Client: The target is an alcohol dehydrogenase catalytic domain-containing protein from Bacillales.

Target sequence: MKALKLYGVEDLRYEDNEKPVIESANDVIVKVRATGICGSDTSRYKKMGPYIQGMPFGHEFSGVVDAIGSDVTHVNLGDKVTGCPAIPCYQCEYCLKGEYARCEKLFVIGSYEPGSFAEYVKLPAQNVL

Starting nanobody, numbered sequentially: QVQLQESGGGLVQAGGSLRLSCAASGTLRDLEPVGWYRQAPGKERELVAGIFIRDITNYADSVKSRFTISRDNAKNTVYLQMNSLKPEDTAVYYCAAVRIRDPYYDYWGQGTQVTVSS

Modelled complex:
Amino acid sequence: MKALKLYGVEDLRYEDNEKPVIESANDVIVKVRATGICGSDTSRYKKMGPYIQGMPFGHEFSGVVDAIGSDVTHVNLGDKVTGCPAIPCYQCEYCLKGEYARCEKLFVIGSYEPGSFAEYVKLPAQNVL
Amino acid sequence: QVQLQESGGGLVQAGGSLRLSCAASGTLRDLEPVGWYRQAPGKERELVAGIFIRDITNYADSVKSRFTISRDNAKNTVYLQMNSLKPEDTAVYYCAAVRIRDPYYDYWGQGTQVTVSS
């Protein structure tokens, strides 16, 4: 798949990257139709550089469901969806109580896992809307 | 708003050690990632080390095995332990972070000078 990959400050390259695959029963792969750019993306491009060399970043997107894991029930292939980019661990005491905003291990897609500046993005089914 | 304050810079002889501290005005659990950057005269600013909430770390190749990033959530402080310092490590070191729940802004400290003499 094609992706925007950051290798240094202002060194953004349009290159081939491996397409994500279903690895967990709750994985969803979305074919990205639109992706947003926010201040943190601009800062990463202009000032901070890549957190992981050559990894696609970006965390605001909409698209079409391309693949689903075996436990996914609330979306179907071809559905038009968006994603909540903040991903809880789903295993800490706050997550088990349903208090995901207080997750002790919360992260954002595109930080240290591939983000939405690509043709496809993978995230947990619980983050797909 | 997040305020970041670096400390621990100074002059050190080659082969020596320094520990930099980055104190945050809020909880570190709101920051993903926290990174140490450096800028030498006439060079571009570069990421030296980053730490994520899940304690995943990343290092520039030039400092790998010599530098260690760590966090103390109780003190809201991120550390950079710098060992086996070289003259090439001479730079202004900056702490930077992004808020996970309001990722529109990046936050930077004012920097601390590290000078490594031969």

Consultant: Every structure and outcome here is computed, and none is measured.

Client: How would you characterise the effect of F52Q, in the nanobody's CDR2?

Consultant: Very unfavourable: predicted binding suffers badly. F52 rests against target Y51, S111 and Y112, and with glutamine the complex cannot be placed reliably. The starting design may depend on that aromatic contact, so it remains the incumbent, our best so far.

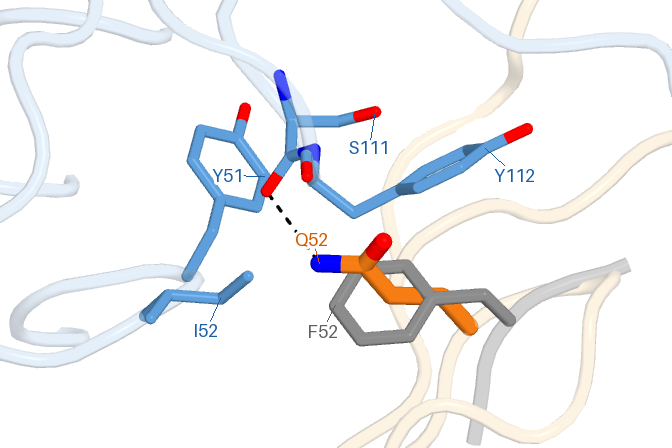
F52Q beside target Y51, I52, S111 and Y112, with the old side chain gray, the new one orange and target residues blue. Dashes in these pictures mark polar contacts in a single prediction; the text follows the consensus of the predictions, so the two can differ.

Client: Is the R54E design a poorer binder than the incumbent?

Consultant: Yes, far poorer by prediction. In CDR2, R54 hydrogen-bonds to target Y112 and the backbone of I87 and K105, and lies against K105 and F107. Glutamate cannot donate those bonds and reverses the charge, which may explain why no dependable pose emerges.

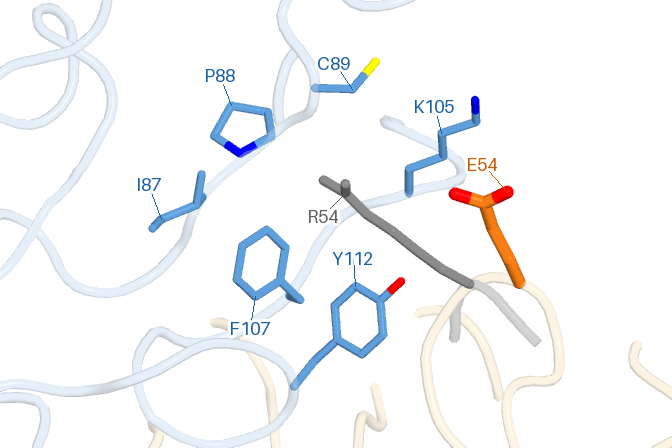
R54E among target I87, P88, C89, K105, F107 and Y112.

Client: Is A96S likely to gain or lose affinity?

Consultant: It is predicted to lose affinity. A96, at the base of CDR3, only grazes target M48, and the serine design has an uncertain pose. So faint a contact does little to explain the loss.

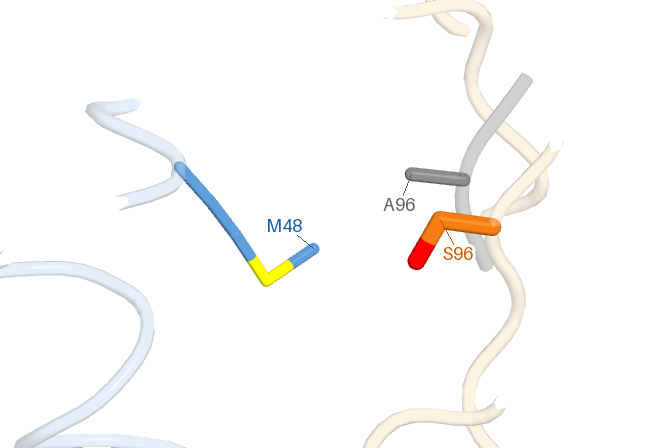
A96S near target M48.

Client: Would you keep R101W or drop it?

Consultant: Drop it; modelled binding suffers. R101 in CDR3 hydrogen-bonds to the backbone of target A101. With tryptophan there is no trustworthy pose, so whether the lost bond or the bulky ring matters is unclear.

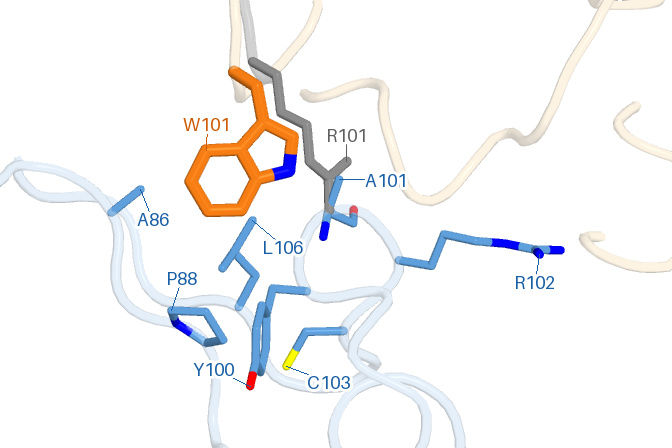
R101W with target A86, P88, Y100, A101, R102, C103 and L106.

Client: Do you estimate that P33W improves, impairs or maintains binding?

Consultant: It likely improves binding greatly, and this design becomes the incumbent. Both residues at this CDR1 position touch target Y51, but tryptophan offers a much broader surface, plausibly a better partner for an aromatic ring. Binder E32 also gains contact with target V108 and S111, and binder F52 with target I52.

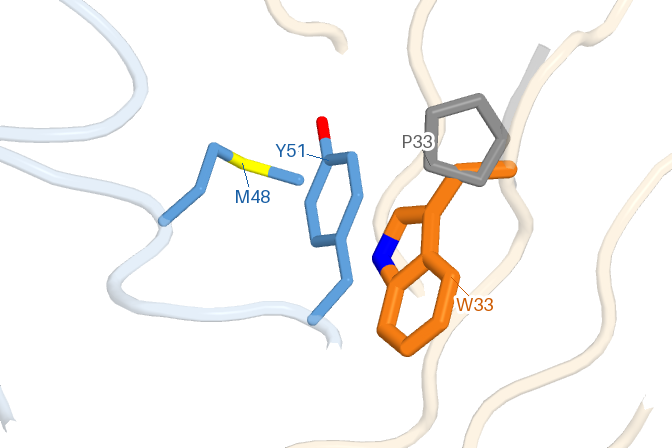
P33W beside target M48 and Y51.

Client: What is the effect of R29Y/F52Q/P103A/Y104L?

Consultant: Favourable: predicted binding improves, and all four mutations carry forward. In CDR1, Y29 lies against target E104, which arginine only brushed. Q52 keeps just the target Y112 contact. In CDR3, A103 and L104 give up steady contact with target S40 and G39. Meanwhile binder E32 moves from target V108 and S111 to a salt bridge with R44 and a hydrogen bond with Y51, and binder R54 loses its bond to target I87.

No single mutation can take the credit. F52Q was damaging alone in the starting design, so its cost apparently depends on its surroundings, perhaps including W33.

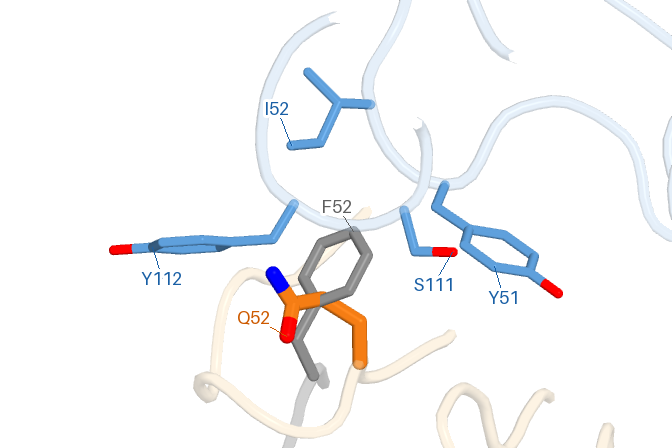
F52Q with target Y51, I52, S111 and Y112.

Client: Does Y29H/N58D/V98T/D106G make a poorer binder than the incumbent?

Consultant: Yes, a much poorer one in the model, with no settled pose. In the incumbent, Y29 touches target E104, N58 bonds to the backbone of target P50, and V98 touches target M48. D106 bonds to target S43, forms a salt bridge with K47 and meets M48. Glycine cannot supply that side-chain chemistry, but the blame cannot be divided among the mutations.

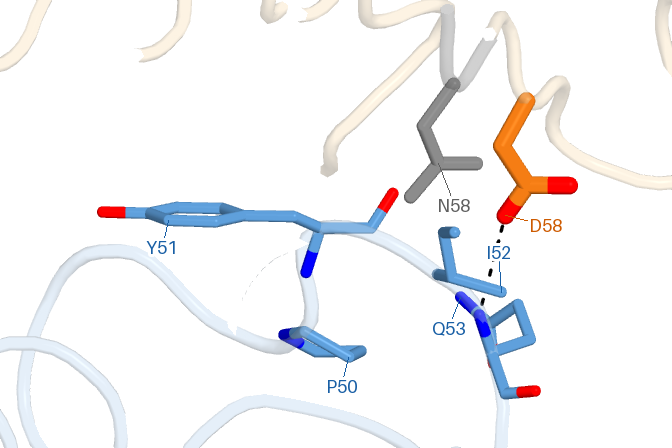
N58D near target P50, Y51, I52 and Q53.

Client: Should Y29M gain or lose affinity?

Consultant: Likely neither; predicted affinity holds, and Y29 stays. Methionine lies against target E104 as tyrosine does, although binder I53 loses touch with target L106. A ring seems unnecessary at position 29.

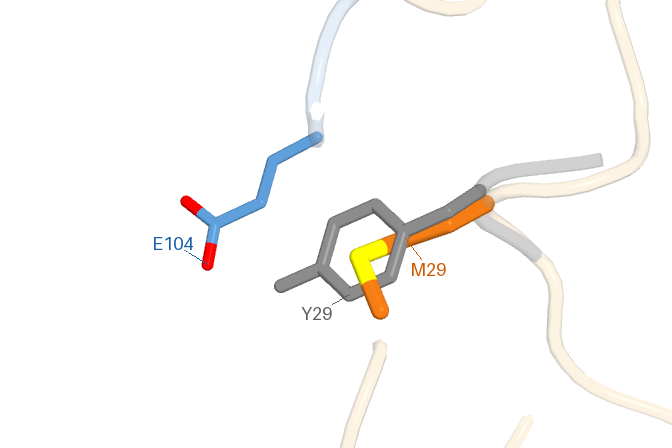
Y29M beside target E104.

Client: Is W33Y one to keep or to drop?

Consultant: Drop it; computed binding falls sharply. Tyrosine still meets target Y51 and adds M48, but binder E32 loses its hydrogen bond to target Y51, and binder D106 its contact with target M48. Being aromatic is apparently not enough: tryptophan's size or shape may matter.

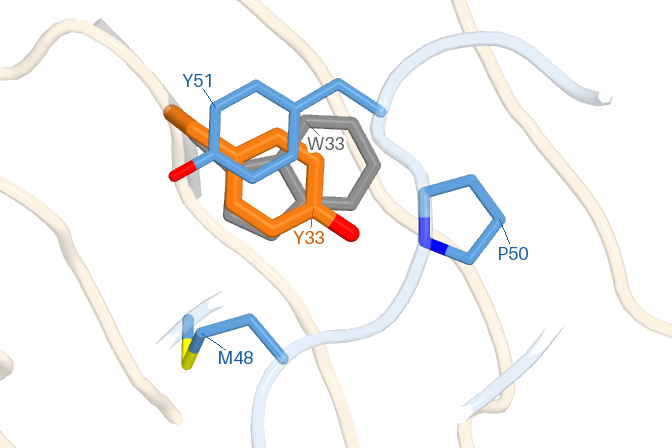
W33Y with target M48, P50 and Y51.

Client: Would R101Y improve, impair or maintain binding?

Consultant: It likely maintains binding, so the incumbent stands. R101 has no steady partner in this design, whereas tyrosine reaches target A86 and L106. Binder N58 gains target Q53, but binder E32 loses its salt bridge to target R44 and binder I53 loses target F107. These changes may cancel out.

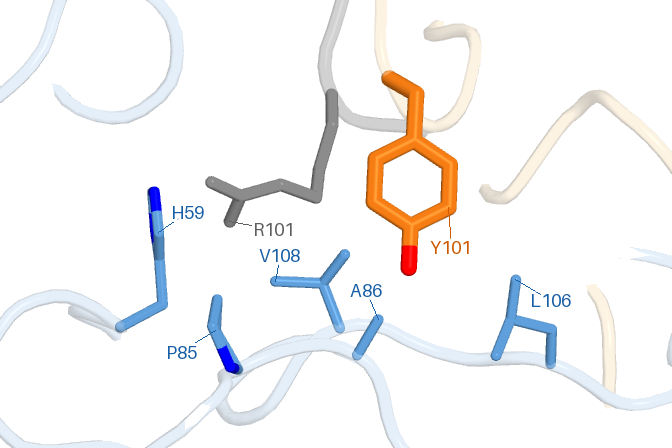
R101Y among target H59, P85, A86, L106 and V108.

Client: How would you describe the effect of Q52R/I53L/R54W/A96Q?

Consultant: Strongly unfavourable for predicted binding, and the pose is unreliable. The incumbent sets Q52 against target Y112, I53 against L106 and F107, R54 against K105, F107 and Y112, and A96 against M48. Three of these residues become larger, so crowding is possible, though no cause is isolated.

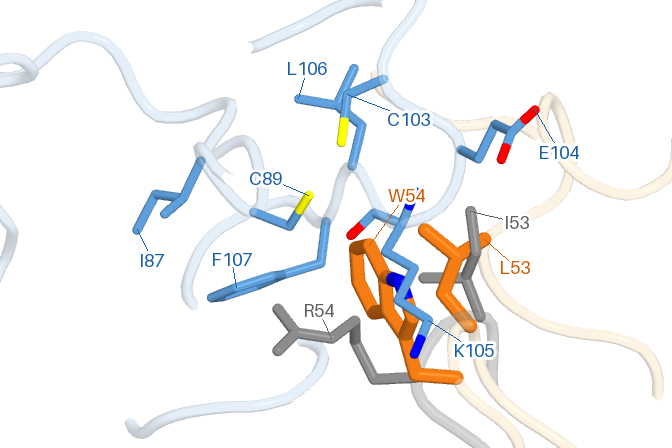
R54W and I53L laid onto the earlier design's pose, with target I87, C89, C103, E104, K105, L106 and F107.

Client: Is Y29R/W33Y/I56R/Y105D a poorer binder than the incumbent?

Consultant: Yes, it is predicted to be far poorer. R29 only skims target E104, and Y33 again meets target M48 and Y51. R56 preserves isoleucine's contacts with target I52 and Y112, while D105 loses tyrosine's with target G39 and S40. Binder E32 trades target R44 and Y51 for V108 and S111. W33Y was very costly alone and could account for the result.

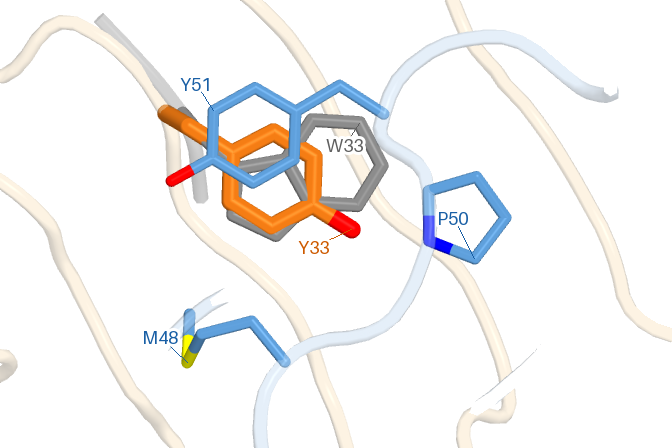
W33Y near target M48, P50 and Y51.

Client: Do you expect R54L to gain or lose affinity?

Consultant: It is expected to lose a great deal. Leucine touches target K105, F107 and Y112 just as arginine does, so the contacts don't explain the drop. Taken with R54E, it suggests that arginine's reach, charge or ability to donate hydrogen bonds matters here.

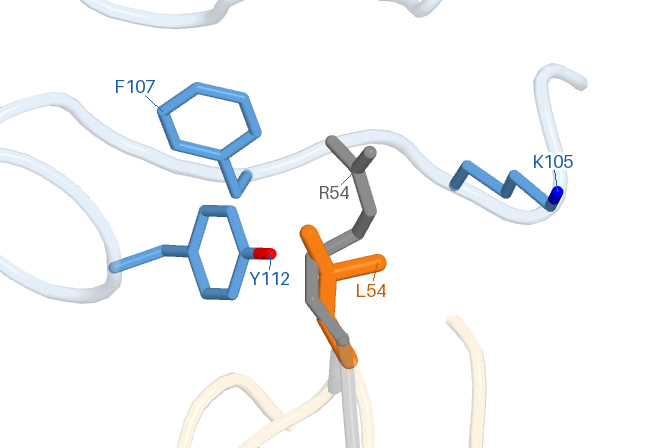
R54L against target K105, F107 and Y112.

Client: Would you keep or drop R99S?

Consultant: Keep it; predicted binding improves, making this the incumbent. Neither residue at this CDR3 position has a steady target contact, so the effect is presumably indirect, perhaps through the loop's shape. Neighbouring I100 gains contact with target F107 and V108. Binder E32 exchanges its bonds to target R44 and Y51 for one to the V108 backbone, and binder I53 loses target L106.

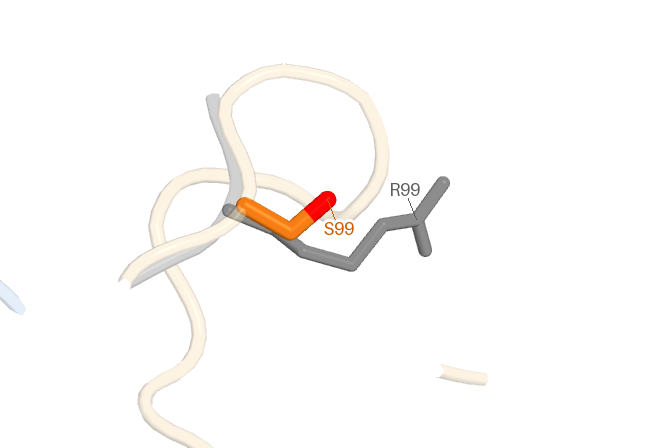
R99S, with no target residue close enough to be drawn.

Client: What is your estimate for I56L/N58I/I100D/D106E: improved, impaired or maintained?

Consultant: Binding is likely much impaired. L56 loses target I52 and Y112, and I58 swaps the bond to target P50 for contact with Q53. E106 retains aspartate's partners. D100 loses target L106 and hydrogen-bonds to V108 and S111, while binder E32 loses its own bonds to those residues. A charge may sit badly on this hydrophobic patch, but the mutations' effects cannot be separated.

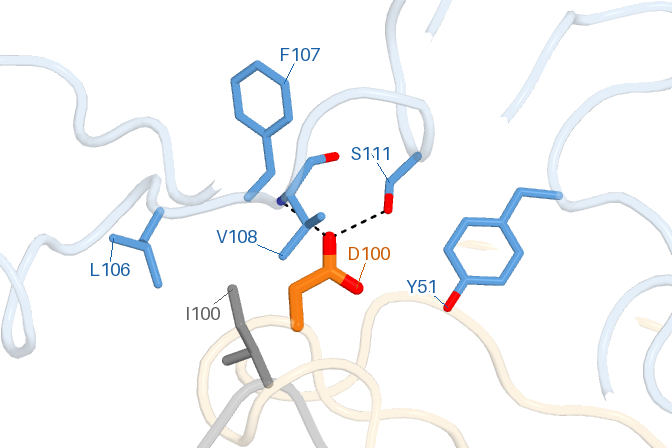
I100D among target Y51, L106, F107, V108 and S111.

Client: How would you characterise D106W?

Consultant: Very unfavourable: modelled binding drops steeply. Tryptophan touches target M48 and Y51 but forfeits aspartate's hydrogen bond to S43 and salt bridge with K47. Binder V98 also loses target M48. Added bulk seems a poor substitute for an acid facing a lysine.

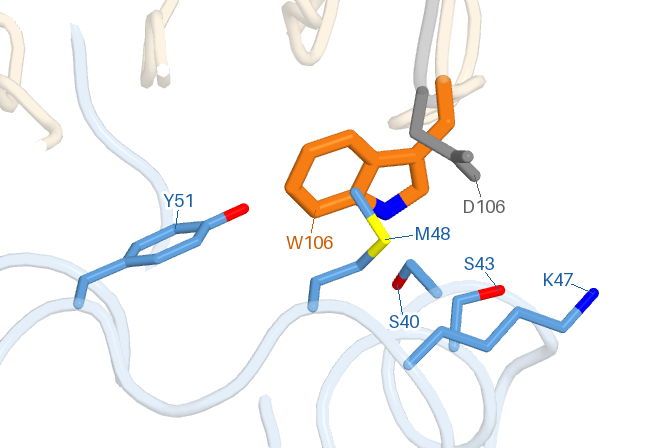
D106W with target S40, S43, K47, M48 and Y51.

Client: Is I53F a poorer binder than the incumbent?

Consultant: Yes, poorer by prediction. Phenylalanine keeps isoleucine's contact with target K105, and binder Q52 gains a bond to the target S111 backbone. However, binder Y29 loses target E104, binder R54 loses contact with target K105, and binder E32 loses its bond to target V108. The larger ring may displace its neighbours.

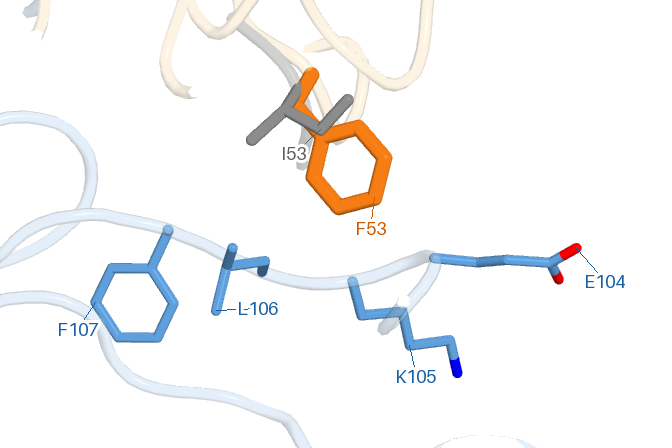
I53F beside target E104, K105, L106 and F107.

Client: Is I53V likely to gain or lose affinity?

Consultant: Likely neither; computed affinity holds, and I53 stays. Valine keeps target K105 and adds F107. Binder Q52 gains a bond to target S111, while binder R101 loses one to the target C103 backbone. A compact, branched side chain appears sufficient.

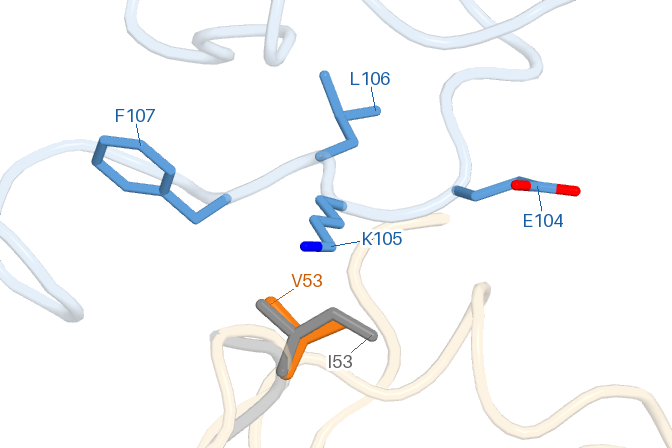
I53V beside target E104, K105, L106 and F107.

Client: Which design is best overall?

Consultant: The one carrying R29Y/P33W/F52Q/R99S/P103A/Y104L. It is predicted to bind far better than the start, with a confidently modelled interface.

Final sequence: QVQLQESGGGLVQAGGSLRLSCAASGTLYDLEWVGWYRQAPGKERELVAGIQIRDITNYADSVKSRFTISRDNAKNTVYLQMNSLKPEDTAVYYCAAVSIRDALYDYWGQGTQVTVSS

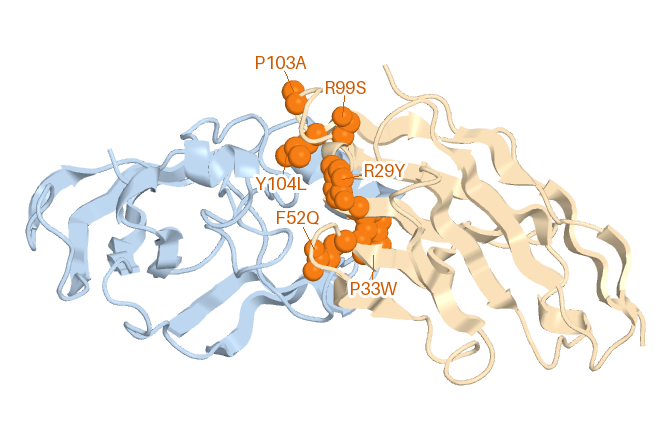
The whole final complex, with the target pale blue, the binder pale orange and side chains that differ from the start as orange spheres.

Client: What does this target want from a binder?

Consultant: The predictions favour tryptophan at binder position 33 against target Y51, arginine at 54 against target K105, F107 and Y112, and an acid at 106 facing target S43 and K47. At 53 they favour isoleucine or valine, and at 99 serine over arginine. Position 29 accepts tyrosine or methionine.

The final model also sets binder I100 on target L106, F107 and V108, binder I56 on target I52 and Y112, and binder Y37, V98 and W108 around target M48. Binder E32 hydrogen-bonds to target V108 and S111. These roles rest mainly on contacts, since no single mutation tests them.

The predictions argue against tyrosine at 33, glutamate or leucine at 54, and large rings at 53 or 106. In the starting design they also disfavour serine at 96, tryptophan at 101 and glutamine at 52, although Q52 is tolerated alongside the later mutations.